Binder notes: a helical minibinder on a MerR-type HTH protein from Planctomycetota

The site on this target is mostly loop, and it poses a mixed chemical problem. Much of its surface is nonpolar, built from proline, isoleucine, leucine, alanine and cysteine, which calls for greasy side chains that fit closely. Scattered through it are a lysine, an arginine, an asparagine and serines, along with stretches of loop backbone that can take hydrogen bonds. A binder has to cover the greasy parts without leaving the polar ones unsatisfied. The target is an HTH merR-type domain-containing protein from Planctomycetota, and the binder is an 87-residue helical minibinder. Every structure and every verdict here is a structure prediction model's opinion of the interface; nothing has been measured at the bench.

Target sequence: MRSKPIPSLLTPGRIADQLGVPLPRVLYILSTRPHIRPSARAGCLRLFNNEAVARIRHELNAIDARKGVPHEEQ
Starting binder sequence: MSPEELYIKEFVKVAKKYRKKIKKLAKKKKDKKLKKVAKEFINMMGKIPYIVAEEADSPEEKKEMLEKLTPQIYENALLEIKMLINQ

Predicted structure:
Amino acid sequence: MRSKPIPSLLTPGRIADQLGVPLPRVLYILSTRPHIRPSARAGCLRLFNNEAVARIRHELNAIDARKGVPHEEQ
Amino acid sequence: MSPEELYIKEFVKVAKKYRKKIKKLAKKKKDKKLKKVAKEFINMMGKIPYIVAEEADSPEEKKEMLEKLTPQIYENALLEIKMLINQ
Repeated sequence: MRSKPIPSLLTPGRIADQLGVPLPRVLYILSTRPHIRPSARAGCLRLFNNEAVARIRHELNAIDARKGVPHEEQ
Repeated sequence: MSPEELYIKEFVKVAKKYRKKIKKLAKKKKDKKLKKVAKEFINMMGKIPYIVAEEADSPEEKKEMLEKLTPQIYENALLEIKMLINQ
């Protein structure tokens, strides 16, 4: 029997905690990648699902990979 | 409707129902009424994990949904109140 995914709605602060990164890094991704959208808003509260969290992790990993790769001719 | 869609729908419905009243009471410094309405809001939010968990396919999934969603919904609800009061 296939189980249903457990839903989740996280704030940017909780996302930062879950990913083990400083909150400003999460906020940078959200401000620069508009395709990563909240699933819900309540007042000023933005809530993101697990797919959005995975997308944020992917973007941060991509940034870290570029920084870890020596620039060949600079 | 998926459990995630139901969770979002119910959260937004309750938040929308109480948003203006909480914000107005906080601005007017009606502290006793604000506390009462905030408690009602928290009670309504607390029902959401049970509503969503009814979509579980097994008792084990239902238990997991309740365990994960209950603390999350209370945290989000309290933060929403804090945000509304501080506007």

Two binder helices do most of the work in the starting model. Helix 1 lays Pro3, Glu4, Tyr7, Ile8, Phe11 and Ala15 against the target, and helix 3 contributes a long face from Glu64 to Met83. This starting design is the first incumbent. Each design below carries one edit to the incumbent of the moment, and replaces it only if predicted to bind better.

E80D gets a predicted affinity flag of down, so the incumbent stays. Binder residue 80 is on helix 3, where Glu80 rests against target Ala42. Asp80 loses that contact and only grazes target Leu45. Nearby, binder Phe11 also trades Ala42 for Leu45. Aspartate keeps the charge but is shorter, which probably costs it reach.

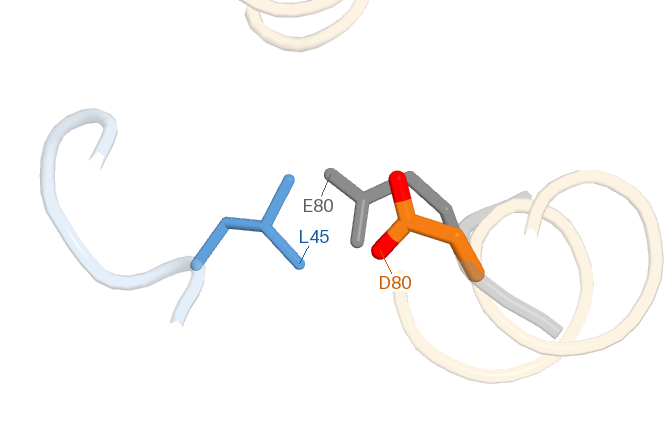
Close-up of E80D with the old binder laid onto the new pose: old side chain gray, new one orange, target Leu45 blue. Throughout, dashed lines are the polar contacts of just the one model drawn; the text counts only contacts that most of the models share.

F11V, predicted call: far worse. The incumbent stays. Phe11 is on helix 1 of the binder, against target Ala42 and Leu47. With Val11 the model cannot settle on a reliable pose, so there are no new contacts to read. Valine is nonpolar too, but much smaller, and likely fills too little of this greasy spot.

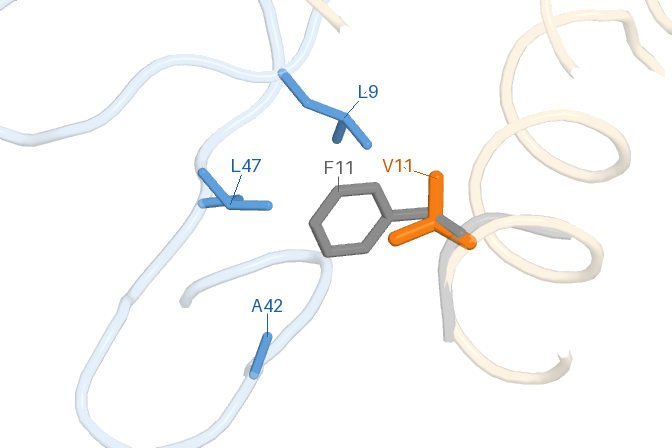
Close-up of F11V, the variant laid onto the earlier design's pose, with target Leu9, Ala42 and Leu47.

Let's talk about E61Q. It is predicted to help binding, and it becomes the incumbent. Binder Glu61, on helix 3, makes only marginal contact with target Ser3 and Lys4. Gln61 forms a hydrogen bond to the backbone of Lys4. The two side chains are nearly the same size, so the neutral amide seems to suit this stretch of backbone better than the carboxylate does.

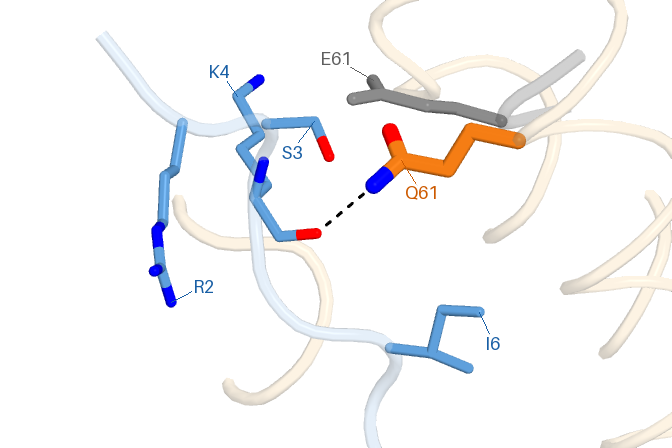
Close-up of E61Q with target Arg2, Ser3, Lys4 and Ile6.

Bottom line on E75P: far poorer predicted binding, and the incumbent stays. Glu75 sits in helix 3 of the binder and forms a salt bridge with target Arg14. Pro75 leaves the model without a trustworthy pose. Proline has no charge to offer the arginine and is a poor fit inside a helix, so either fault, or both, may be to blame.

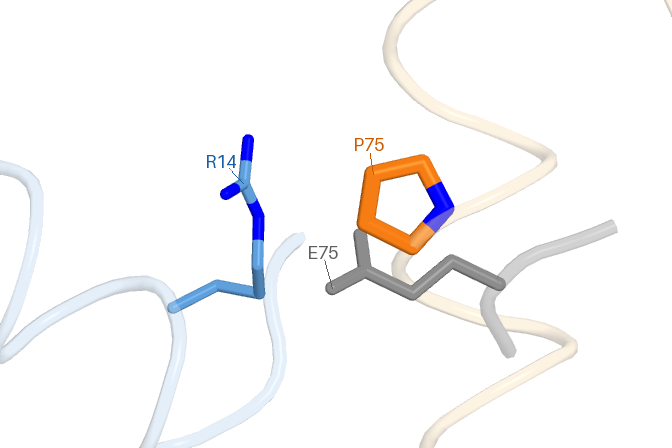
Close-up of E75P with target Arg14.

The binder bearing Y7F is predicted to stick to the target far worse than the incumbent, which is kept. Tyr7, on helix 1, lies against target Pro7, Ser8 and Leu9. Phe7 keeps the ring and loses only the hydroxyl, yet the model no longer finds a dependable pose. The hydroxyl therefore appears to matter, but the incumbent's contacts show no hydrogen bond from it to the target and do not explain why.

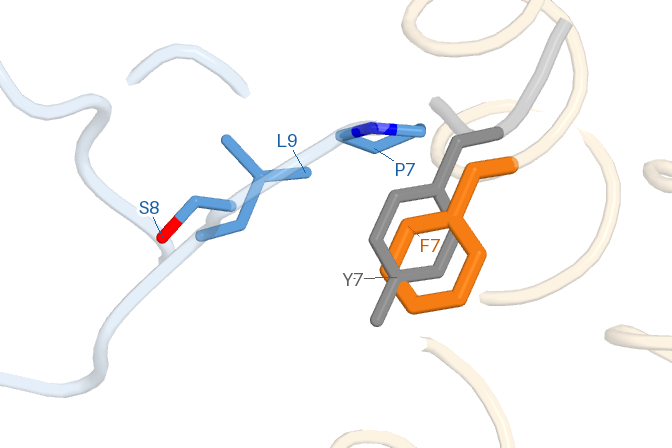
Close-up of Y7F with target Pro7, Ser8 and Leu9.

E75I gets a predicted affinity flag of down, and the incumbent stays. This is the helix 3 position that pairs with target Arg14. Ile75 still lies against Arg14 but cannot form the salt bridge, and an uncharged side chain is probably a weak partner for an arginine. Other contacts shift as well: binder Gln72 swaps its hydrogen bond to target Ser8 for one to the backbone of Pro7, and binder Tyr7 moves off Ser8.

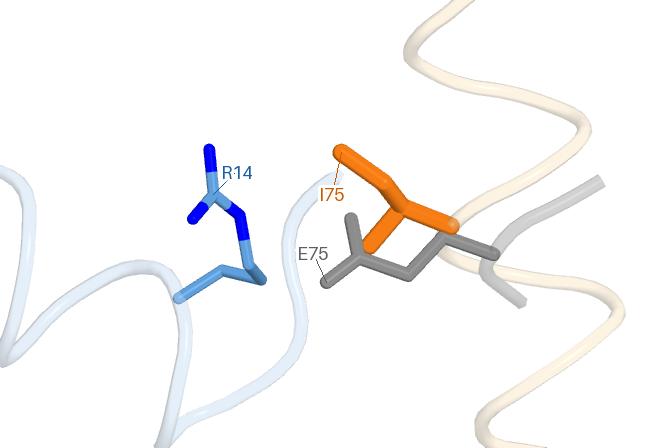
Close-up of E75I with target Arg14.

P3L, predicted call: better. It becomes the incumbent, on top of E61Q. Binder residue 3 is near the start of helix 1, and both Pro3 and Leu3 sit against target Lys4 and Pro7. Phe11 gains contact with target Leu9, while Glu4 loses Pro7 and Ala15 loses Ala42. Leucine is nonpolar like proline but larger and more flexible, which may let it cover this patch better.

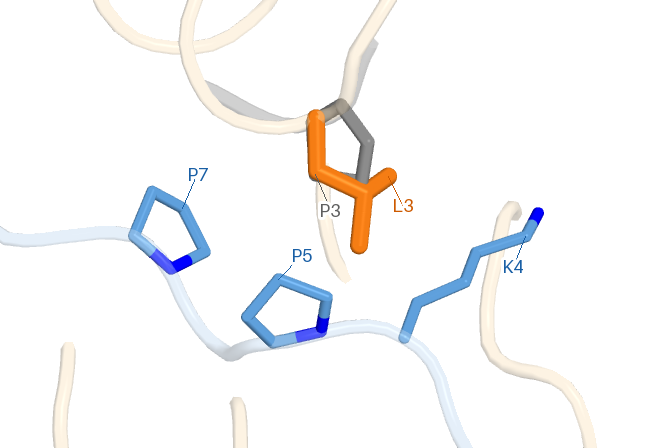
Close-up of P3L with target Lys4, Pro5 and Pro7.

Let's talk about E80D, now tried on the newer incumbent. It is predicted to hurt binding badly, so the incumbent is unchanged. Asp80 gives up target Ala42 and rests on Leu45 instead. Binder Phe11 also leaves Leu9 and Ala42 for Leu45, and Tyr7 loses Ser8. As before, the shorter acid probably cannot hold the place that Glu80 holds on helix 3.

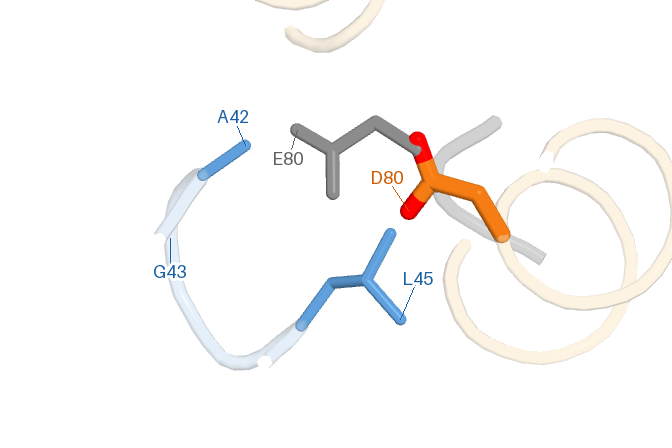
Close-up of E80D with target Ala42, Gly43 and Leu45.

Bottom line on E4F: far poorer predicted binding, and the incumbent stays. Glu4, on helix 1 of the binder, hydrogen-bonds to target Asn49. Phe4 touches more of the target, reaching Pro7, Ser8, Leu9 and Ser39 as well as Asn49, but the hydrogen bond is gone. So is the one from binder Gln72 to Ser8. The added greasy contact apparently does not repay the lost polar ones.

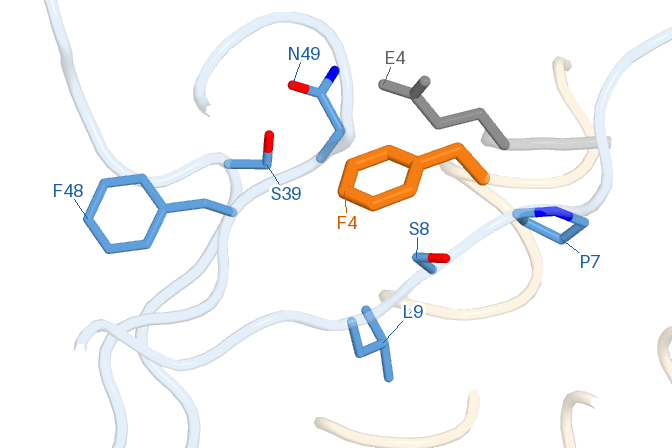
Close-up of E4F with target Pro7, Ser8, Leu9, Ser39, Phe48 and Asn49.

The binder bearing L3F is predicted to stick to the target far worse than the incumbent, which stays. Phe3 keeps the same neighbors as Leu3, target Lys4 and Pro7. The losses are elsewhere: Tyr7 leaves Ser8, Phe11 leaves Leu9, and the backbone of binder Glu55 no longer hydrogen-bonds to Lys4. The bulkier ring may push the surrounding contacts out of place.

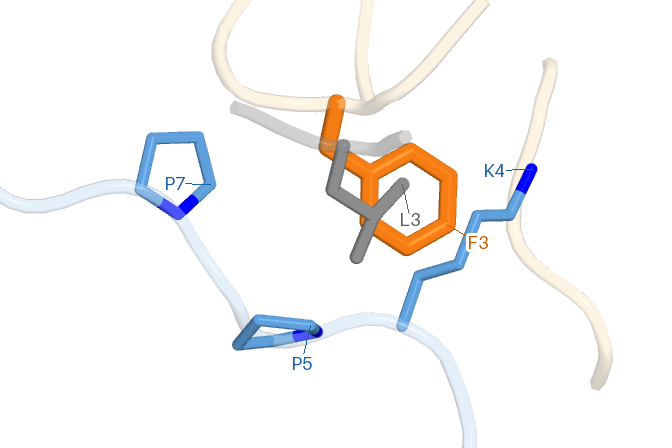
Close-up of L3F with target Lys4, Pro5 and Pro7.

F11I gets a predicted affinity flag of sharply down, and the incumbent stays. In the incumbent, Phe11 on helix 1 reaches target Leu9, Ala42 and Leu47. Ile11 holds only Leu47. Binder Ala15 picks up Ala42 and Arg19 picks up Gly43, but these gains do not make up the difference. Isoleucine is greasy but lacks the ring's breadth, which probably explains the lost coverage.

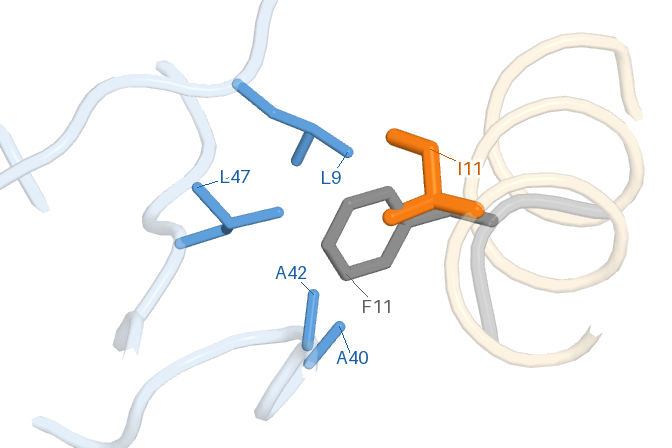
Close-up of F11I with target Leu9, Ala40, Ala42 and Leu47.

E80R, predicted call: far worse. The incumbent stays. Glu80, on helix 3, rests against target Ala42, and with Arg80 the model gives no pose worth trusting. The edit reverses the charge and adds length, so either may be at fault. Without a reliable pose, the contacts cannot say which.

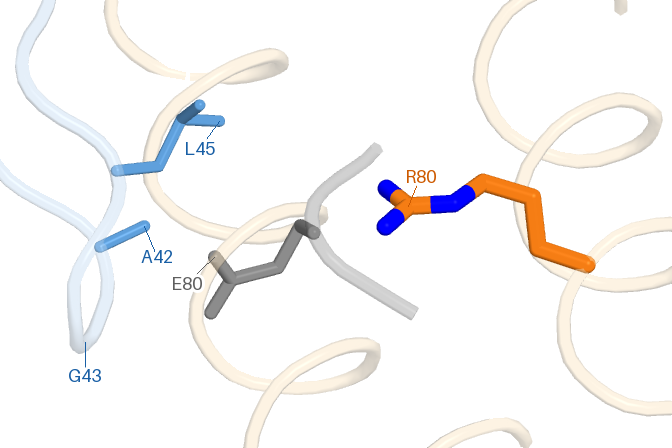
Close-up of E80R, the variant laid onto the earlier design's pose, with target Ala42, Gly43 and Leu45.

Let's talk about M65K. It is predicted to hurt binding badly, and the incumbent stays. Met65 sits in helix 3 of the binder, against target Ile6. Lys65 keeps no lasting contact with the target, and the whole binder is posed differently. A charged side chain is likely a poor match for a greasy isoleucine.

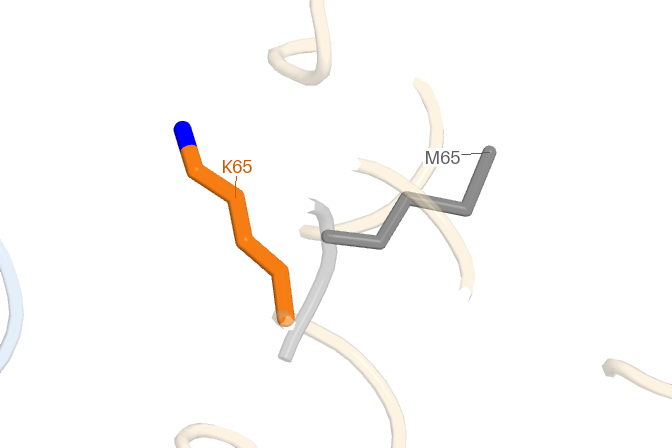
Close-up of M65K with the old binder laid onto the new pose; no target residue is close enough to be drawn.

Bottom line on L3R: far poorer predicted binding, and the incumbent stays. Leu3, at the start of helix 1, lies against target Lys4 and Pro7. Arg3 leaves the model unsure of the pose. Arginine brings a positive charge to a spot beside a lysine, so repulsion is a likely part of the problem.

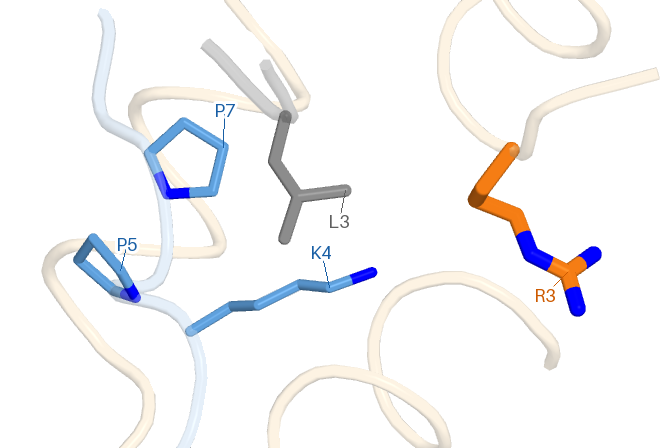
Close-up of L3R, the variant laid onto the earlier design's pose, with target Lys4, Pro5 and Pro7.

The binder bearing R19S is predicted to stick to the target better than the incumbent, and it takes over, joining E61Q and P3L. Binder residue 19 is on helix 1 and makes only slight contact with target Gly43 both before and after. The changes are elsewhere. Binder Ala15 meets Ala42, Lys68 hydrogen-bonds to Ser8, and Glu80 hydrogen-bonds to the backbone of Gly43, while Leu69 loses Pro7 and Met83 loses Leu45. Serine's own contacts do not explain the gain; removing a bulky charge may simply let the neighbors settle.

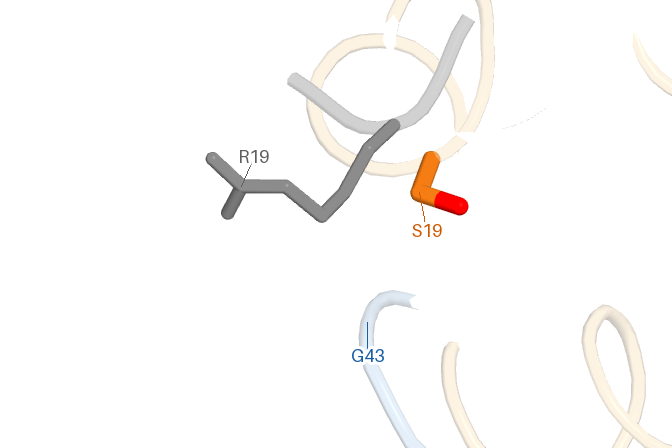
Close-up of R19S with target Gly43.

E80R gets a predicted affinity flag of flat this time, so the incumbent stays. Glu80 now touches target Ala42, Gly43, Cys44 and Leu45, with hydrogen bonds to the backbone of the last three. Arg80 keeps Ala42 and Leu45 and hydrogen-bonds to the backbone of Ala42. The same edit looks far worse while Arg19 is present, so crowding of two positive charges near Gly43 is one possible reason for the difference.

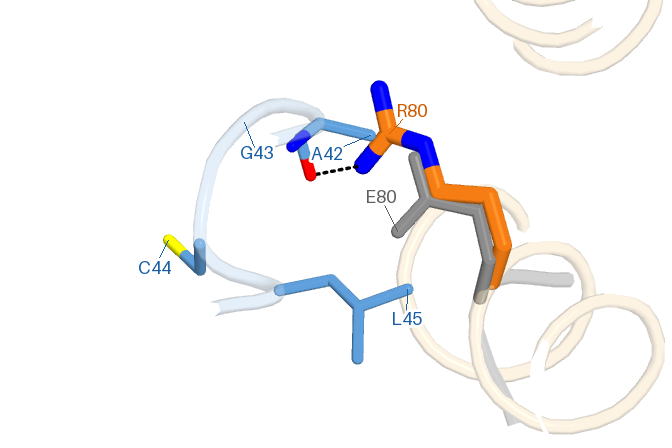
Close-up of E80R with target Ala42, Gly43, Cys44 and Leu45.

F11L, predicted call: far worse. The incumbent stays. Phe11 now covers target Leu9, Ala40, Ala42 and Leu47, whereas Leu11 has only a light touch on Leu9 and Leu47. Binder Tyr7 also loses Ser8, and the hydrogen bonds from Lys68 to Ser8 and from Asn76 to the backbone of Leu9 disappear. Leucine is nonpolar but smaller than phenylalanine, and it probably leaves this surface underfilled.

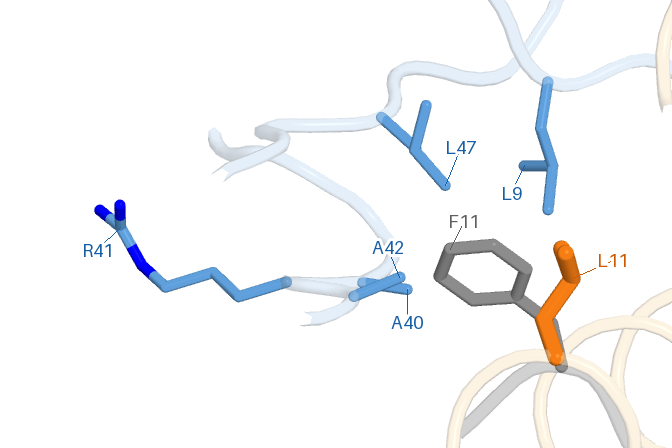
Close-up of F11L with target Leu9, Ala40, Arg41, Ala42 and Leu47.

Let's talk about Y7K. It is predicted to hurt binding badly, and the incumbent stays. Tyr7, on helix 1, rests against target Pro7, Ser8 and Leu9, and Lys7 yields no pose the model trusts. Lysine replaces an aromatic ring with a flexible charged chain, which is likely a poor match for the proline and leucine here.

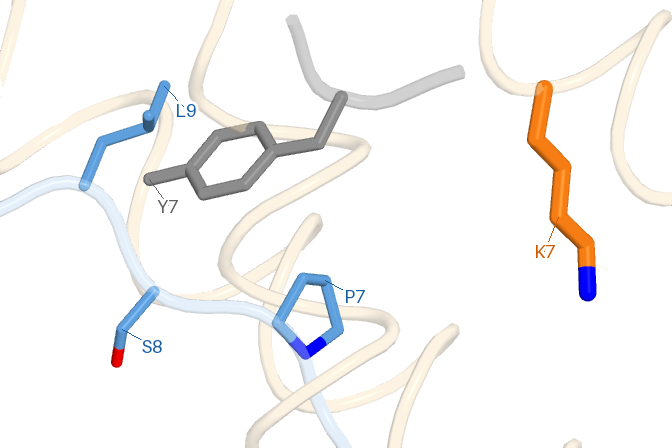
Close-up of Y7K, the variant laid onto the earlier design's pose, with target Pro7, Ser8 and Leu9.

The best design overall is the one carrying P3L/R19S/E61Q, predicted to bind far better than the start.

Final binder sequence: MSLEELYIKEFVKVAKKYSKKIKKLAKKKKDKKLKKVAKEFINMMGKIPYIVAEEADSPEQKKEMLEKLTPQIYENALLEIKMLINQ

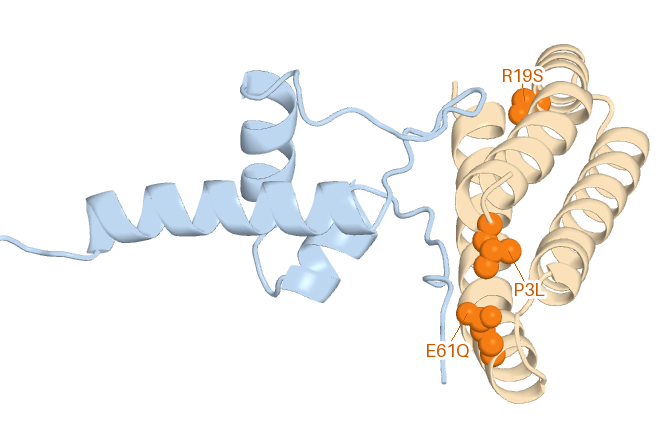
The whole final complex, target pale blue and binder pale orange, with the side chains that differ from the start as orange spheres.

What this target wants, as far as the predictions go, is a binder with a well-filled greasy face and a few well-placed polar groups. On helix 1, position 11 favors phenylalanine against target Leu9, Ala40, Ala42 and Leu47; valine, isoleucine and leucine all look far worse, so being greasy is not enough. Position 7 favors tyrosine over both phenylalanine and lysine, though the need for the hydroxyl remains unexplained. Position 3, beside Lys4 and Pro7, favors a mid-sized nonpolar side chain: leucine over proline, with phenylalanine and arginine both far worse. Position 4 favors glutamate, which hydrogen-bonds to Asn49, over the one alternative tried, phenylalanine.

On helix 3, position 75 favors an acid to pair with Arg14, and proline there looks worse still than isoleucine. Position 61 favors neutral glutamine near the backbone of Lys4, and position 65 favors methionine over lysine against Ile6. Position 80 favors glutamate over the shorter aspartate in both backgrounds tried. Arginine there depends on its surroundings: far worse with Arg19, about equal with Ser19. Serine at position 19 is itself favored over arginine, for reasons its own contacts do not show.

The predictions advise against shrinking the aromatic at position 11, putting positive charge at positions 3, 7 or 65, and giving up the polar pairings with Arg14 and Asn49 for greasy contact. They also favor retesting an edit when its neighbors change, as position 80 shows.